# Fitting an antibody to a charged patch of loops

How can an antibody grip a surface where positive and negative charges sit side by side among hydrophobic groups? That was the problem posed by a site of loops and helices on our target, the protein with UniProt accession O27280.

Target sequence: MDSMNVPEVLEIKRIVEESESVKTFIFSWDFRREVRPGQFVMVWDFRDEKPMSVSLIDPVRSEIGISIRRVGEFTDRVHGLSEGDLLGIRGPYGRGFELMGRDILLVGGGIGMAPLAALADEATARGMRVDALVAARTADELLFLDRLEAAGVNISTCTDDGSCGFKGFAHERLLTLEENHDMAAVCGPEPMMFQVMRILDERDVPAQLSLERYMKCAVGICGQCCLDDTGFRVCAEGPVFWSQELSRVREFGRYRRDPAGRRVPW

Starting antibody Fv: VH: QVQLQQSGPGLVKPSQTLSLTCAISGDSVSSDSAYWNWIRQSPSRGLEWLGRTYYTSKWYNEYAVSVKSRITINPDTSKNQFSLQLNSVTPEDTAVYYCAREYPRDYYGMDVWGQGTLVTVSS VL: QSVLTQPPSASGTPGQRVTISCSGSSSNIGSYYVYWYQQLPGTAPKLLIYGNDRRPSGVPDRFSGSKSGTSASLAITGLQAEDEADYYCQSYDNSLSGYVFGGGTKLTVL

Predicted structure:
């Protein structure tokens, strides 16, 4: 078709260590090409290719950033790279977040804060009031707090172990927060997103949630990213879905599928 | 306030070179936050982007494929201006020519335009 | 010919809503930002919408842009007599390696 589906080989301009396990890799980007918060790119290390959310969209510096958590062999190799090393990037792909109203709530768990940090930058640039609930297992895993504060975001934190902010899960903290947002954007572990979605639906807050599924082609051909019941392809119709789209998906928040296609509880 | 003032002859004979100048006030031609474009407009073709020049660590040019073999866009830092040269013109090059500043940061687009110069190519 | 397709004309009455479409392809609008320009008679184009849906300072909020797939739209609400102008969409085209404009839409206010 065209060259947009072929990886472009880019030099790592800068690496930011966000935590012990998370690094942000920054590249020069030609911003004539559109990229939206909530979209993803396929990152190619010349051996394997994995989807990663865009966490920084900085047209002033002509930079794009991709935050990657070390969780396996591919991400271990990428974390071993240095500034000046090369990665292949193709995309962006998928549907990004839509902003509406004047007051937005962000609810992020762990690396799920990456696409929400990009959204926070856009929302604040548009003059929206931004509240963020940032969740992690422990204080050292809370991501982007300094960046969000510098952007003027009102931050609430929660940690499973209570080492920072509210002790407990994101949905438990959410019950103690203000209920008068025009919209919400949610990204993190799927069980967390399910519980948060239920609360937001009860409050009549329109919510968009970013899902992760296994991806291979990223353009909707192979079917590896499909959701049960609806056949939505996360790489084509998502990764960002409205809560009402997900309410018809029994899989969401309840089970996943292993590589053999069998249902496995979260 | 950034302003662009165009100058140059309005009549050019076929096969000759069309030459226009765009003087910049309120900004610098070598600014790393501005790209300097030429666009033309005719009844038959509408708006047509011709090319741009800009400075980051060095000077860069980008030209439309349709005119790439005939066009040159040059900055002049000492006079704070940039020029258009279009070689071997034909009557099909008759148009109103505009210069425009593009603010590429924040994908803002072409936010300041010159007043336009009608160039007629005729014997 | 124009890479981006616009209707050659549009019309409306004062106070009404008018939309102007801009159709492209995956090599331009599908992957690149869309801009809109207003051109009043005898003047240079003026930037009206950038980044698909943003307004520069000084552009009234009755002008709005949107993009879906390979198509973009400019909406004008509360139509006024001074909105009578030509409107152009613009994007970047990867296959042509350059900026491309729509053919323009002449808006008449009845």
């Amino acid at each position: 078709m065209d060259s947009m589906n072929v990886p472009e080989v880019l030099e790592i301009k800068r690496i930011v260590e966000e935590s012990e396990s998370v690094k942000t890799f920054i590249f020069s980007w030609d911003f004539r090409r559109e990229v939206r918060p909530g979209q993803f790119v396929m990152v190619w290390d010349f051996r394997d290719e994995k989807p990663m959310s865009v966490s920084l969209i900085d047209p002033v510096r002509s930079e794009i950033g991709i935050s990657i958590r070390r969780v396996g062999e591919f991400t271990d190799r990428v974390h071993g790279l240095s500034e000046g090393d090369l990665l292949g990037i193709r995309g962006p792909y998928g549907r990004g977040f839509e902003l509406m109203g004047r007051d937005i709530l962000l609810v992020g768990g762990g690396i799920g804060m990456a696409p929400l940090a990009a959204l926070a930058d856009e929302a604040t640039a548009r003059g929206m009031r931004v509240d963020a609930l940032v969740a992690a297992r422990t204080a050292d895993e809370l991501l982007f707090l300094d960046r969000l504060e510098a952007a003027g975001v009102n931050i609430s934190t929660c940690t499973d172990d209570g080492s920072c902010g509210f002790k407990g899960f994101a949905h438990e903290r959410l019950l103690t927060l203000e209920e008068n947002h025009d919209m919400a954007a949610v990204c993190g572990p799927e069980p967390m997103m399910f519980q948060v979605m239920r609360i937001l639906d009860e409050r009549d807050v329109p919510a968009q949630l970013s899902l992760e599924r296994y991806m291979k082609c990223a353009v909707g051909i192979c079917g590896q990213c499909c959701l049960d019941d609806t056949g939505f392809r996360v790489c084509a119709e998502g990764p960002v879905f409205w809560s009402q789209e997900l309410s018809r998906v029994r899989e969401f928040g309840r089970y996943r599928r292993d590589p053999a296609g069998r249902r496995v509880p979260w | 306030q950034v302003q662009l003032q165009q100058s140059g002859p309005g009549l050019v004979k076929p096969s000759q070179t069309l030459s226009l100048t765009c003087a910049i006030s309120g900004d610098s031609v070598s600014s790393d936050s501005a790209y300097w474009n030429w666009i033309r407009q005719s009844p038959s073709r509408g708006l047509e982007w011709l090319g741009r020049t800009y400075y980051t660590s060095k000077w860069y040019n980008e030209y439309a494929v349709s005119v790439k073999s005939r066009i040159t866009i040059n900055p002049d830092t000492s006079k704070n201006q940039f020029s258009l040269q279009l070689n071997s013109v034909t009557p099909e090059d008759t148009a109103v020519y505009y210069c425009a500043r593009e603010y590429p940061r924040d994908y803002y687009g072409m936010d300041v335009w010159g007043q336009g110069t009608l160039v007629t190519v005729s014997s | 010919q124009s890479v981006l397709t616009q209707p050659p004309s549009a019309s409306g009455t004062p106070g009404q809503r008018v939309t102007i479409s801009c159709s492209g392809s995956s090599s331009n609008i599908g992957s690149y930002y869309v801009y809109w320009y207003q051109q009043l008679p005898g003047t240079a184009p003026k930037l009206l919408i950038y980044g698909n849906d943003r307004r520069p300072s000084g552009v009234p909020d009755r002008f709005s842009g949107s993009k879906s797939g390979t198509s973009a739209s400019l909406a004008i609400t509360g139509l006024q007599a001074e909105d009578e102008a030509d409107y152009y969409c613009q994007s970047y085209d990867n296959s042509l390696s350059g900026y491309v404009f729509g053919g323009g839409t002449k808006l008449t206010v009845l």

Every structure and binding outcome here was computed by a model, and none was measured. Numbering runs sequentially along each chain.

In the starting model, light-chain tyrosines gathered around the target's Phe31, Arg32, Arg33 and Glu34, while CDR-H3 reached target Pro59 and Val60, and CDR-L2 met target Arg126.

## Design 1

We began with heavy-chain R52D + light-chain Y32D. Heavy-chain Arg52, in CDR-H2, sat near the like charge of target Arg32; light-chain Tyr32, in CDR-L1, lay against target Arg32 and Arg33. The pair was predicted to impair binding relative to the start. No reliable pose emerged, and neither mutation could be blamed alone.

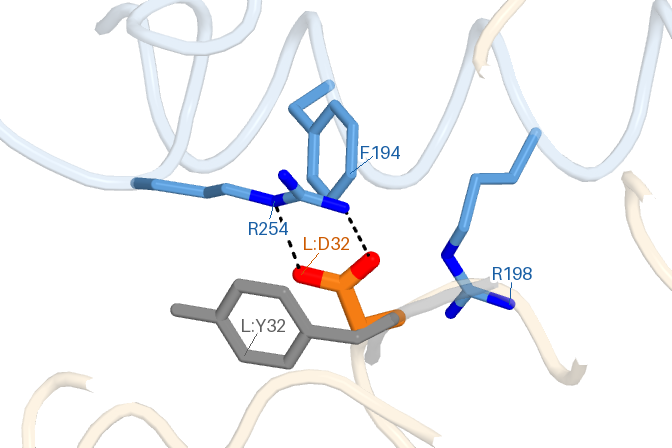
Light-chain Y32D, with the old binder overlaid on the new pose: old side chain gray, new one orange, and target Phe194, Arg198 and Arg254 blue. Throughout, dashed lines are the polar contacts of just the one model drawn; the discussion ignores those that don't recur across predictions.

## Design 2

Light-chain Y32E alone replaced that same ring beside the two target arginines. This was expected to be a far weaker binder, and it could not be placed with confidence. A complementary charge apparently could not substitute for aromatic packing.

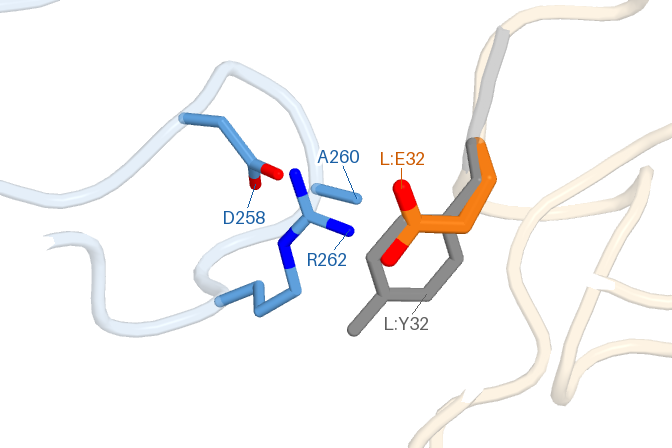
Light-chain Y32E, with the old binder overlaid on the new pose, and target Asp258, Ala260 and Arg262.

## Design 3

Next came heavy-chain Y35A + light-chain Y99E. The first tyrosine, in CDR-H1, had no stable target contact; the second, in CDR-L3, rested against target Arg32. The combination was predicted to be very harmful, so the start remained the running best. The pose was uncertain, but losing another ring beside that arginine was a plausible cause.

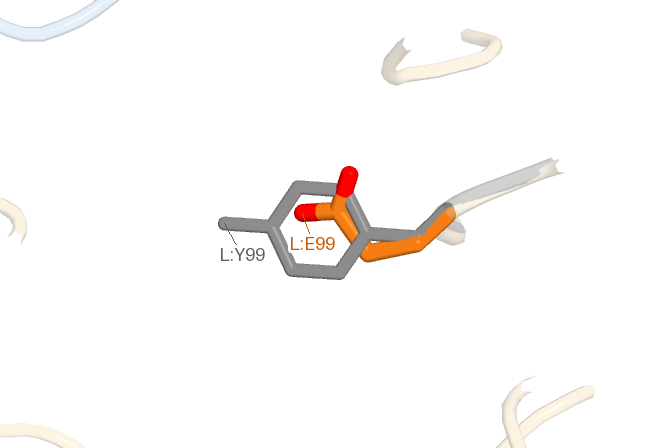
Light-chain Y99E, with the old binder overlaid on the new pose and no target residue near enough to draw.

## Design 4

Heavy-chain Y35A + Y108L replaced tyrosines in CDR-H1 and CDR-H3, neither in lasting contact with the target. This was predicted to improve binding greatly and became the running best.

Neither new residue made a steady contact either. Elsewhere, heavy-chain Pro104 took over packing against target Val60 from heavy-chain Arg105. Heavy-chain Asp106 approached target Asp30 and formed a backbone hydrogen bond with target Arg32, while light-chain Ser26 lost its bond to target Asp2. Removing bulk perhaps let CDR-H3 settle differently.

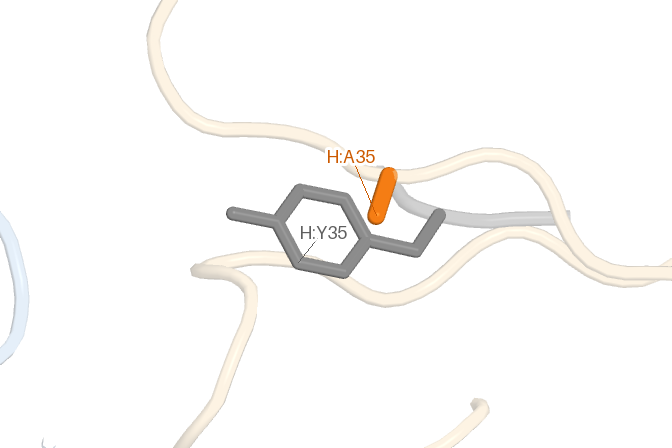
Heavy-chain Y35A, with no target residue near enough to draw.

## Design 5

In heavy-chain Y107I + light-chain R54Y, the old tyrosine had touched target Pro59, and the old arginine had leaned against target Arg126 despite their like charges. The result was expected to be a weaker binder.

The isoleucine contacted target Phe31 and Pro59, and the new tyrosine hydrogen-bonded to target Arg126. However, the recently gained contacts of heavy-chain Pro104 and Asp106 vanished, which may have outweighed those additions.

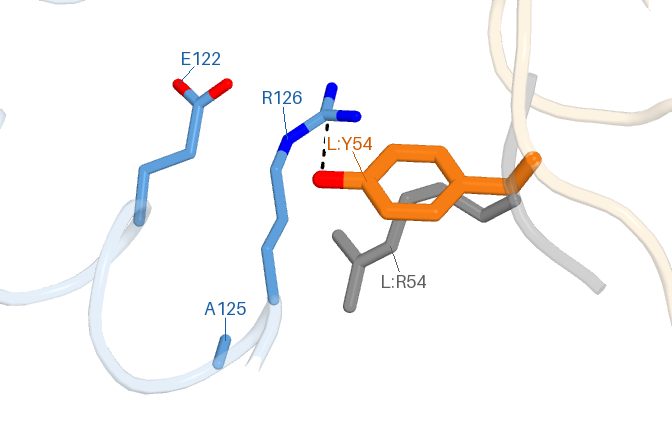
Light-chain R54Y with target Glu122, Ala125 and Arg126.

## Design 6

Heavy-chain L108Y + light-chain G51S restored a CDR-H3 tyrosine and altered CDR-L2, at positions lacking steady target contact. The pair was predicted to be harmless but no advance, and was not kept. Neither replacement engaged the target, suggesting that the leucine had been dispensable.

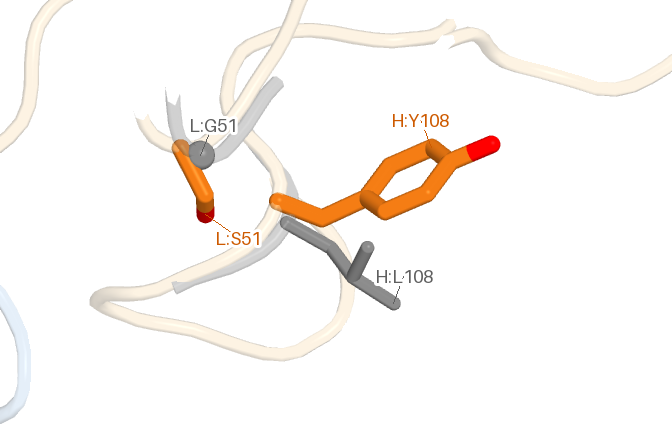
Heavy-chain L108Y + light-chain G51S, with no target residue within drawing range.

## Design 7

Heavy-chain R52H + L108Y replaced the arginine near target Arg32 and the unengaged leucine. Predicted to be slightly helpful, it became the running best.

The histidine only grazed target Arg32, heavy-chain Tyr108 now lay against target Pro59 and Val60, and heavy-chain Asp106 lost its backbone bond. Reduced repulsion or added hydrophobic packing could have contributed.

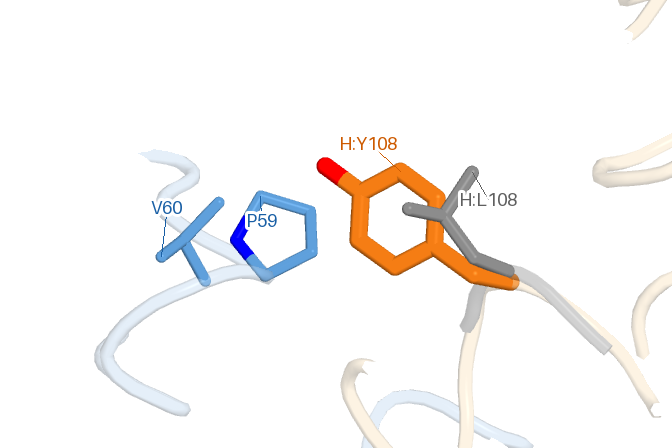
Heavy-chain L108Y with target Pro59 and Val60.

## Design 8

Heavy-chain H52R + R105S changed the histidine skimming target Arg32 and a CDR-H3 arginine now without a regular partner. Predicted binding hardly moved, and the running best stood. The like-charge pairing returned, while the serine hydrogen-bonded to the backbone of target Pro59; these effects may have been small or offsetting.

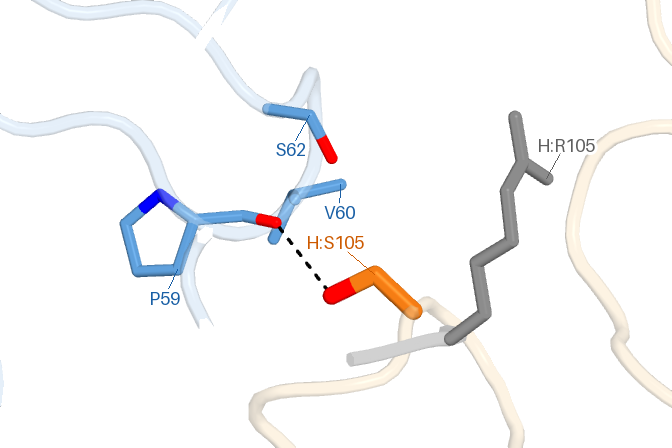
Heavy-chain R105S with target Pro59, Val60 and Ser62.

## Design 9

Heavy-chain D106T replaced an aspartate with mixed surroundings: it sat near target Asp30, packed against target Phe31 and Arg32, and formed a salt bridge with the latter. The mutation was predicted to be harmful.

Threonine hydrogen-bonded to target Asp30 and the backbone of Phe31 and Arg32, but the salt bridge disappeared, and heavy-chain Tyr108 released target Val60. The new bonds apparently did not repay such losses.

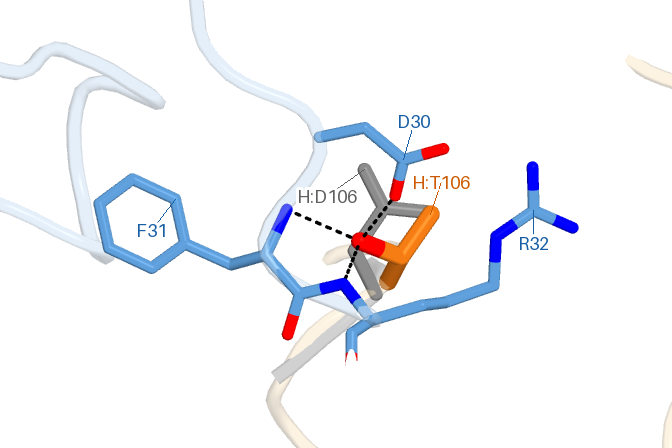
Heavy-chain D106T with target Asp30, Phe31 and Arg32.

## Design 10

Heavy-chain H52R + light-chain G30K exchanged the histidine bordering target Arg32 and a CDR-L1 glycine without stable contacts. This was expected to bind about as well as the running best, which stayed. The arginine again neared target Arg32, and the lysine merely brushed target Glu34, probably too lightly to matter.

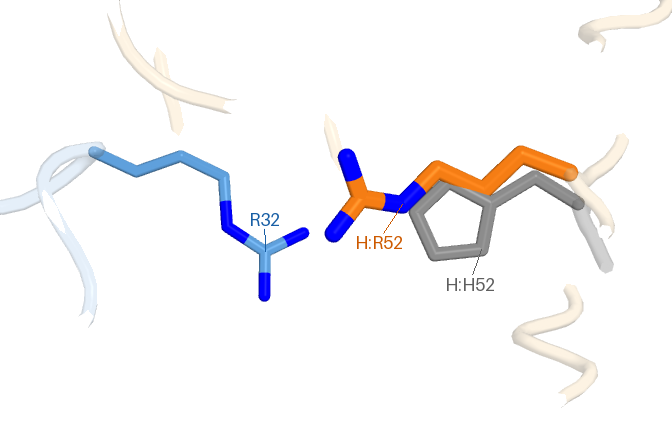
Heavy-chain H52R with target Arg32.

## Design 11

Heavy-chain Y103F + light-chain Y35W altered tyrosines in CDR-H3 and CDR-L1, neither consistently touching the target. The pair was predicted to improve binding slightly and was carried forward.

The phenylalanine remained unengaged, but the tryptophan packed against target Arg32, as light-chain Tyr33 now did too. A fuller aromatic enclosure was a likely reason, although neither mutation was tested alone.

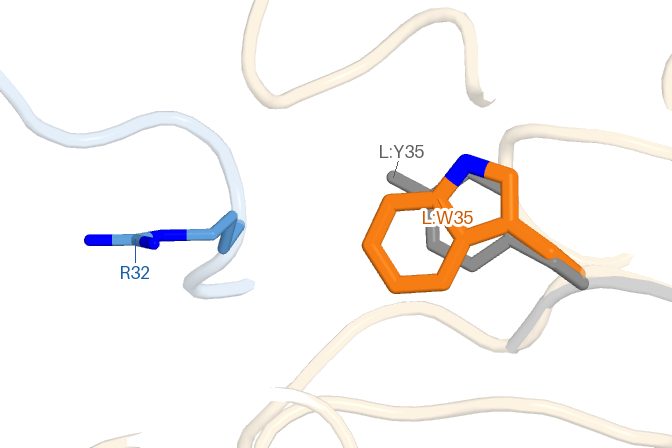
Light-chain Y35W with target Arg32.

## Design 12

Light-chain R54E reversed the charge of an arginine that lay against target Arg126 and hydrogen-bonded to the backbone of target Ala125. It was predicted to impair binding.

The glutamate found no steady partner, and neighbouring light-chain Asp53 lost its salt bridge with target Arg126. The arginine's contacts seemingly outweighed any repulsion.

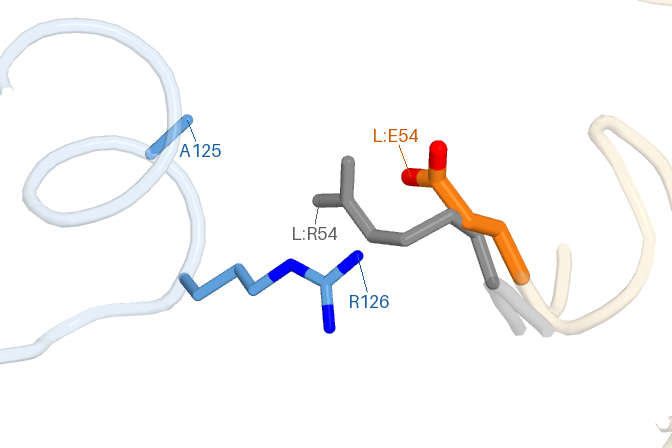
Light-chain R54E with target Ala125 and Arg126.

## Design 13

Heavy-chain S33T + N61Y + light-chain S31D spanned CDR-H1, CDR-H2 and CDR-L1. Only the light-chain serine had a stable contact, a backbone hydrogen bond with target Glu34. The trio was predicted to be neutral and was not adopted.

The aspartate kept that bond and touched target Met4, the threonine skimmed target Val60, and the tyrosine found no lasting partner. These additions apparently counted for little.

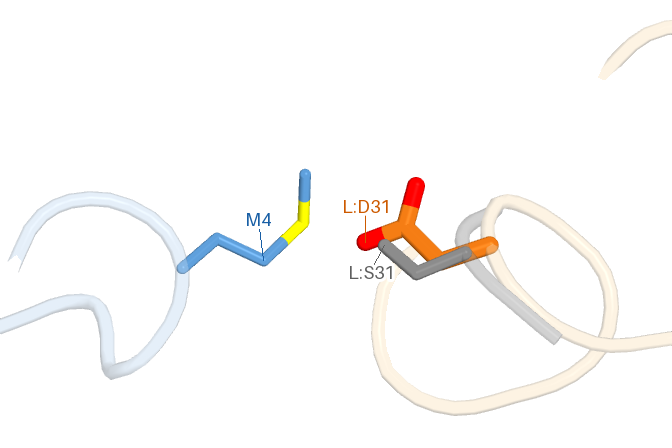
Light-chain S31D with target Met4.

## Design 14

Light-chain S31D alone changed the serine bonded to target Glu34. It was predicted to be harmless, without displacing the running best. The bond survived, presumably because it used only backbone atoms. Light-chain Asn94 gained contacts with target Met1 and Asp2, to no evident benefit.

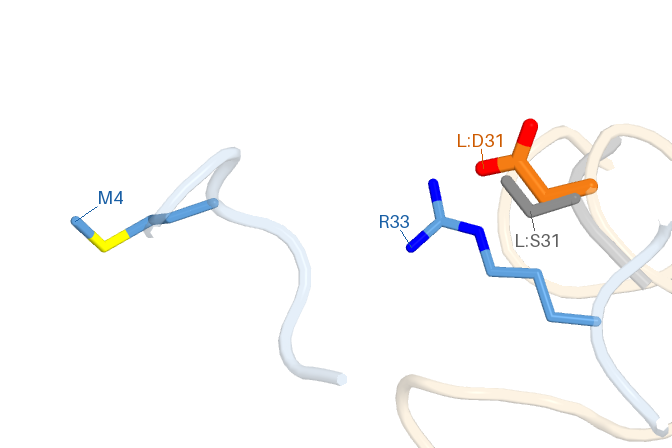
Light-chain S31D with target Met4 and Arg33.

## What the predictions favored

Design 11 was the overall best, expected to be a far stronger binder than the start. It carried heavy-chain Y35A + R52H + Y103F + light-chain Y35W.

Its sequence: VH: QVQLQQSGPGLVKPSQTLSLTCAISGDSVSSDSAAWNWIRQSPSRGLEWLGHTYYTSKWYNEYAVSVKSRITINPDTSKNQFSLQLNSVTPEDTAVYYCAREFPRDYYGMDVWGQGTLVTVSS VL: QSVLTQPPSASGTPGQRVTISCSGSSSNIGSYYVWWYQQLPGTAPKLLIYGNDRRPSGVPDRFSGSKSGTSASLAITGLQAEDEADYYCQSYDNSLSGYVFGGGTKLTVL

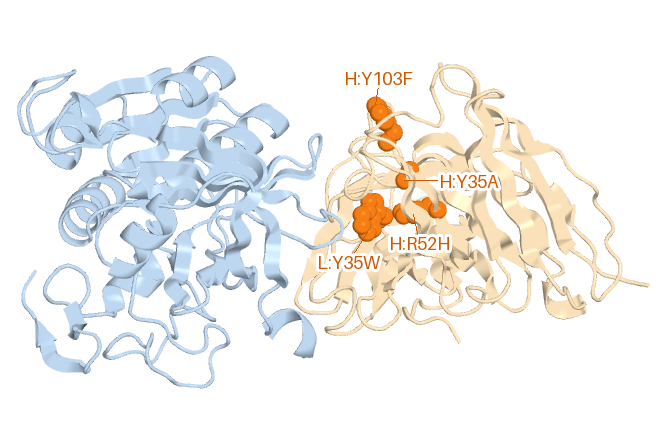
The whole final complex, target pale blue and binder pale orange, with side chains differing from the start as orange spheres.

The predictions favored surrounding target Arg32 with aromatic rings, which suit its flat, positive guanidinium group: light-chain Tyr32, Tyr33, Trp35, Tyr92 and Tyr99. Heavy-chain Glu62 and Asp106 supplied the countercharge. Around that core, heavy-chain Tyr107 and Tyr108 covered the target's Pro59–Val60 patch, light-chain Asn52 and Lys67 held target Glu34, and light-chain Asp53 and Arg54 held target Arg126.

They also appeared to favor a small residue at heavy-chain position 35. Alanine was common to every design predicted to beat the start, though it was never tested alone and did not rescue light-chain Y99E.

They argued against trading the rings around target Arg32 for acids, and against replacing heavy-chain Asp106 or light-chain Arg54 merely because a like charge lay nearby.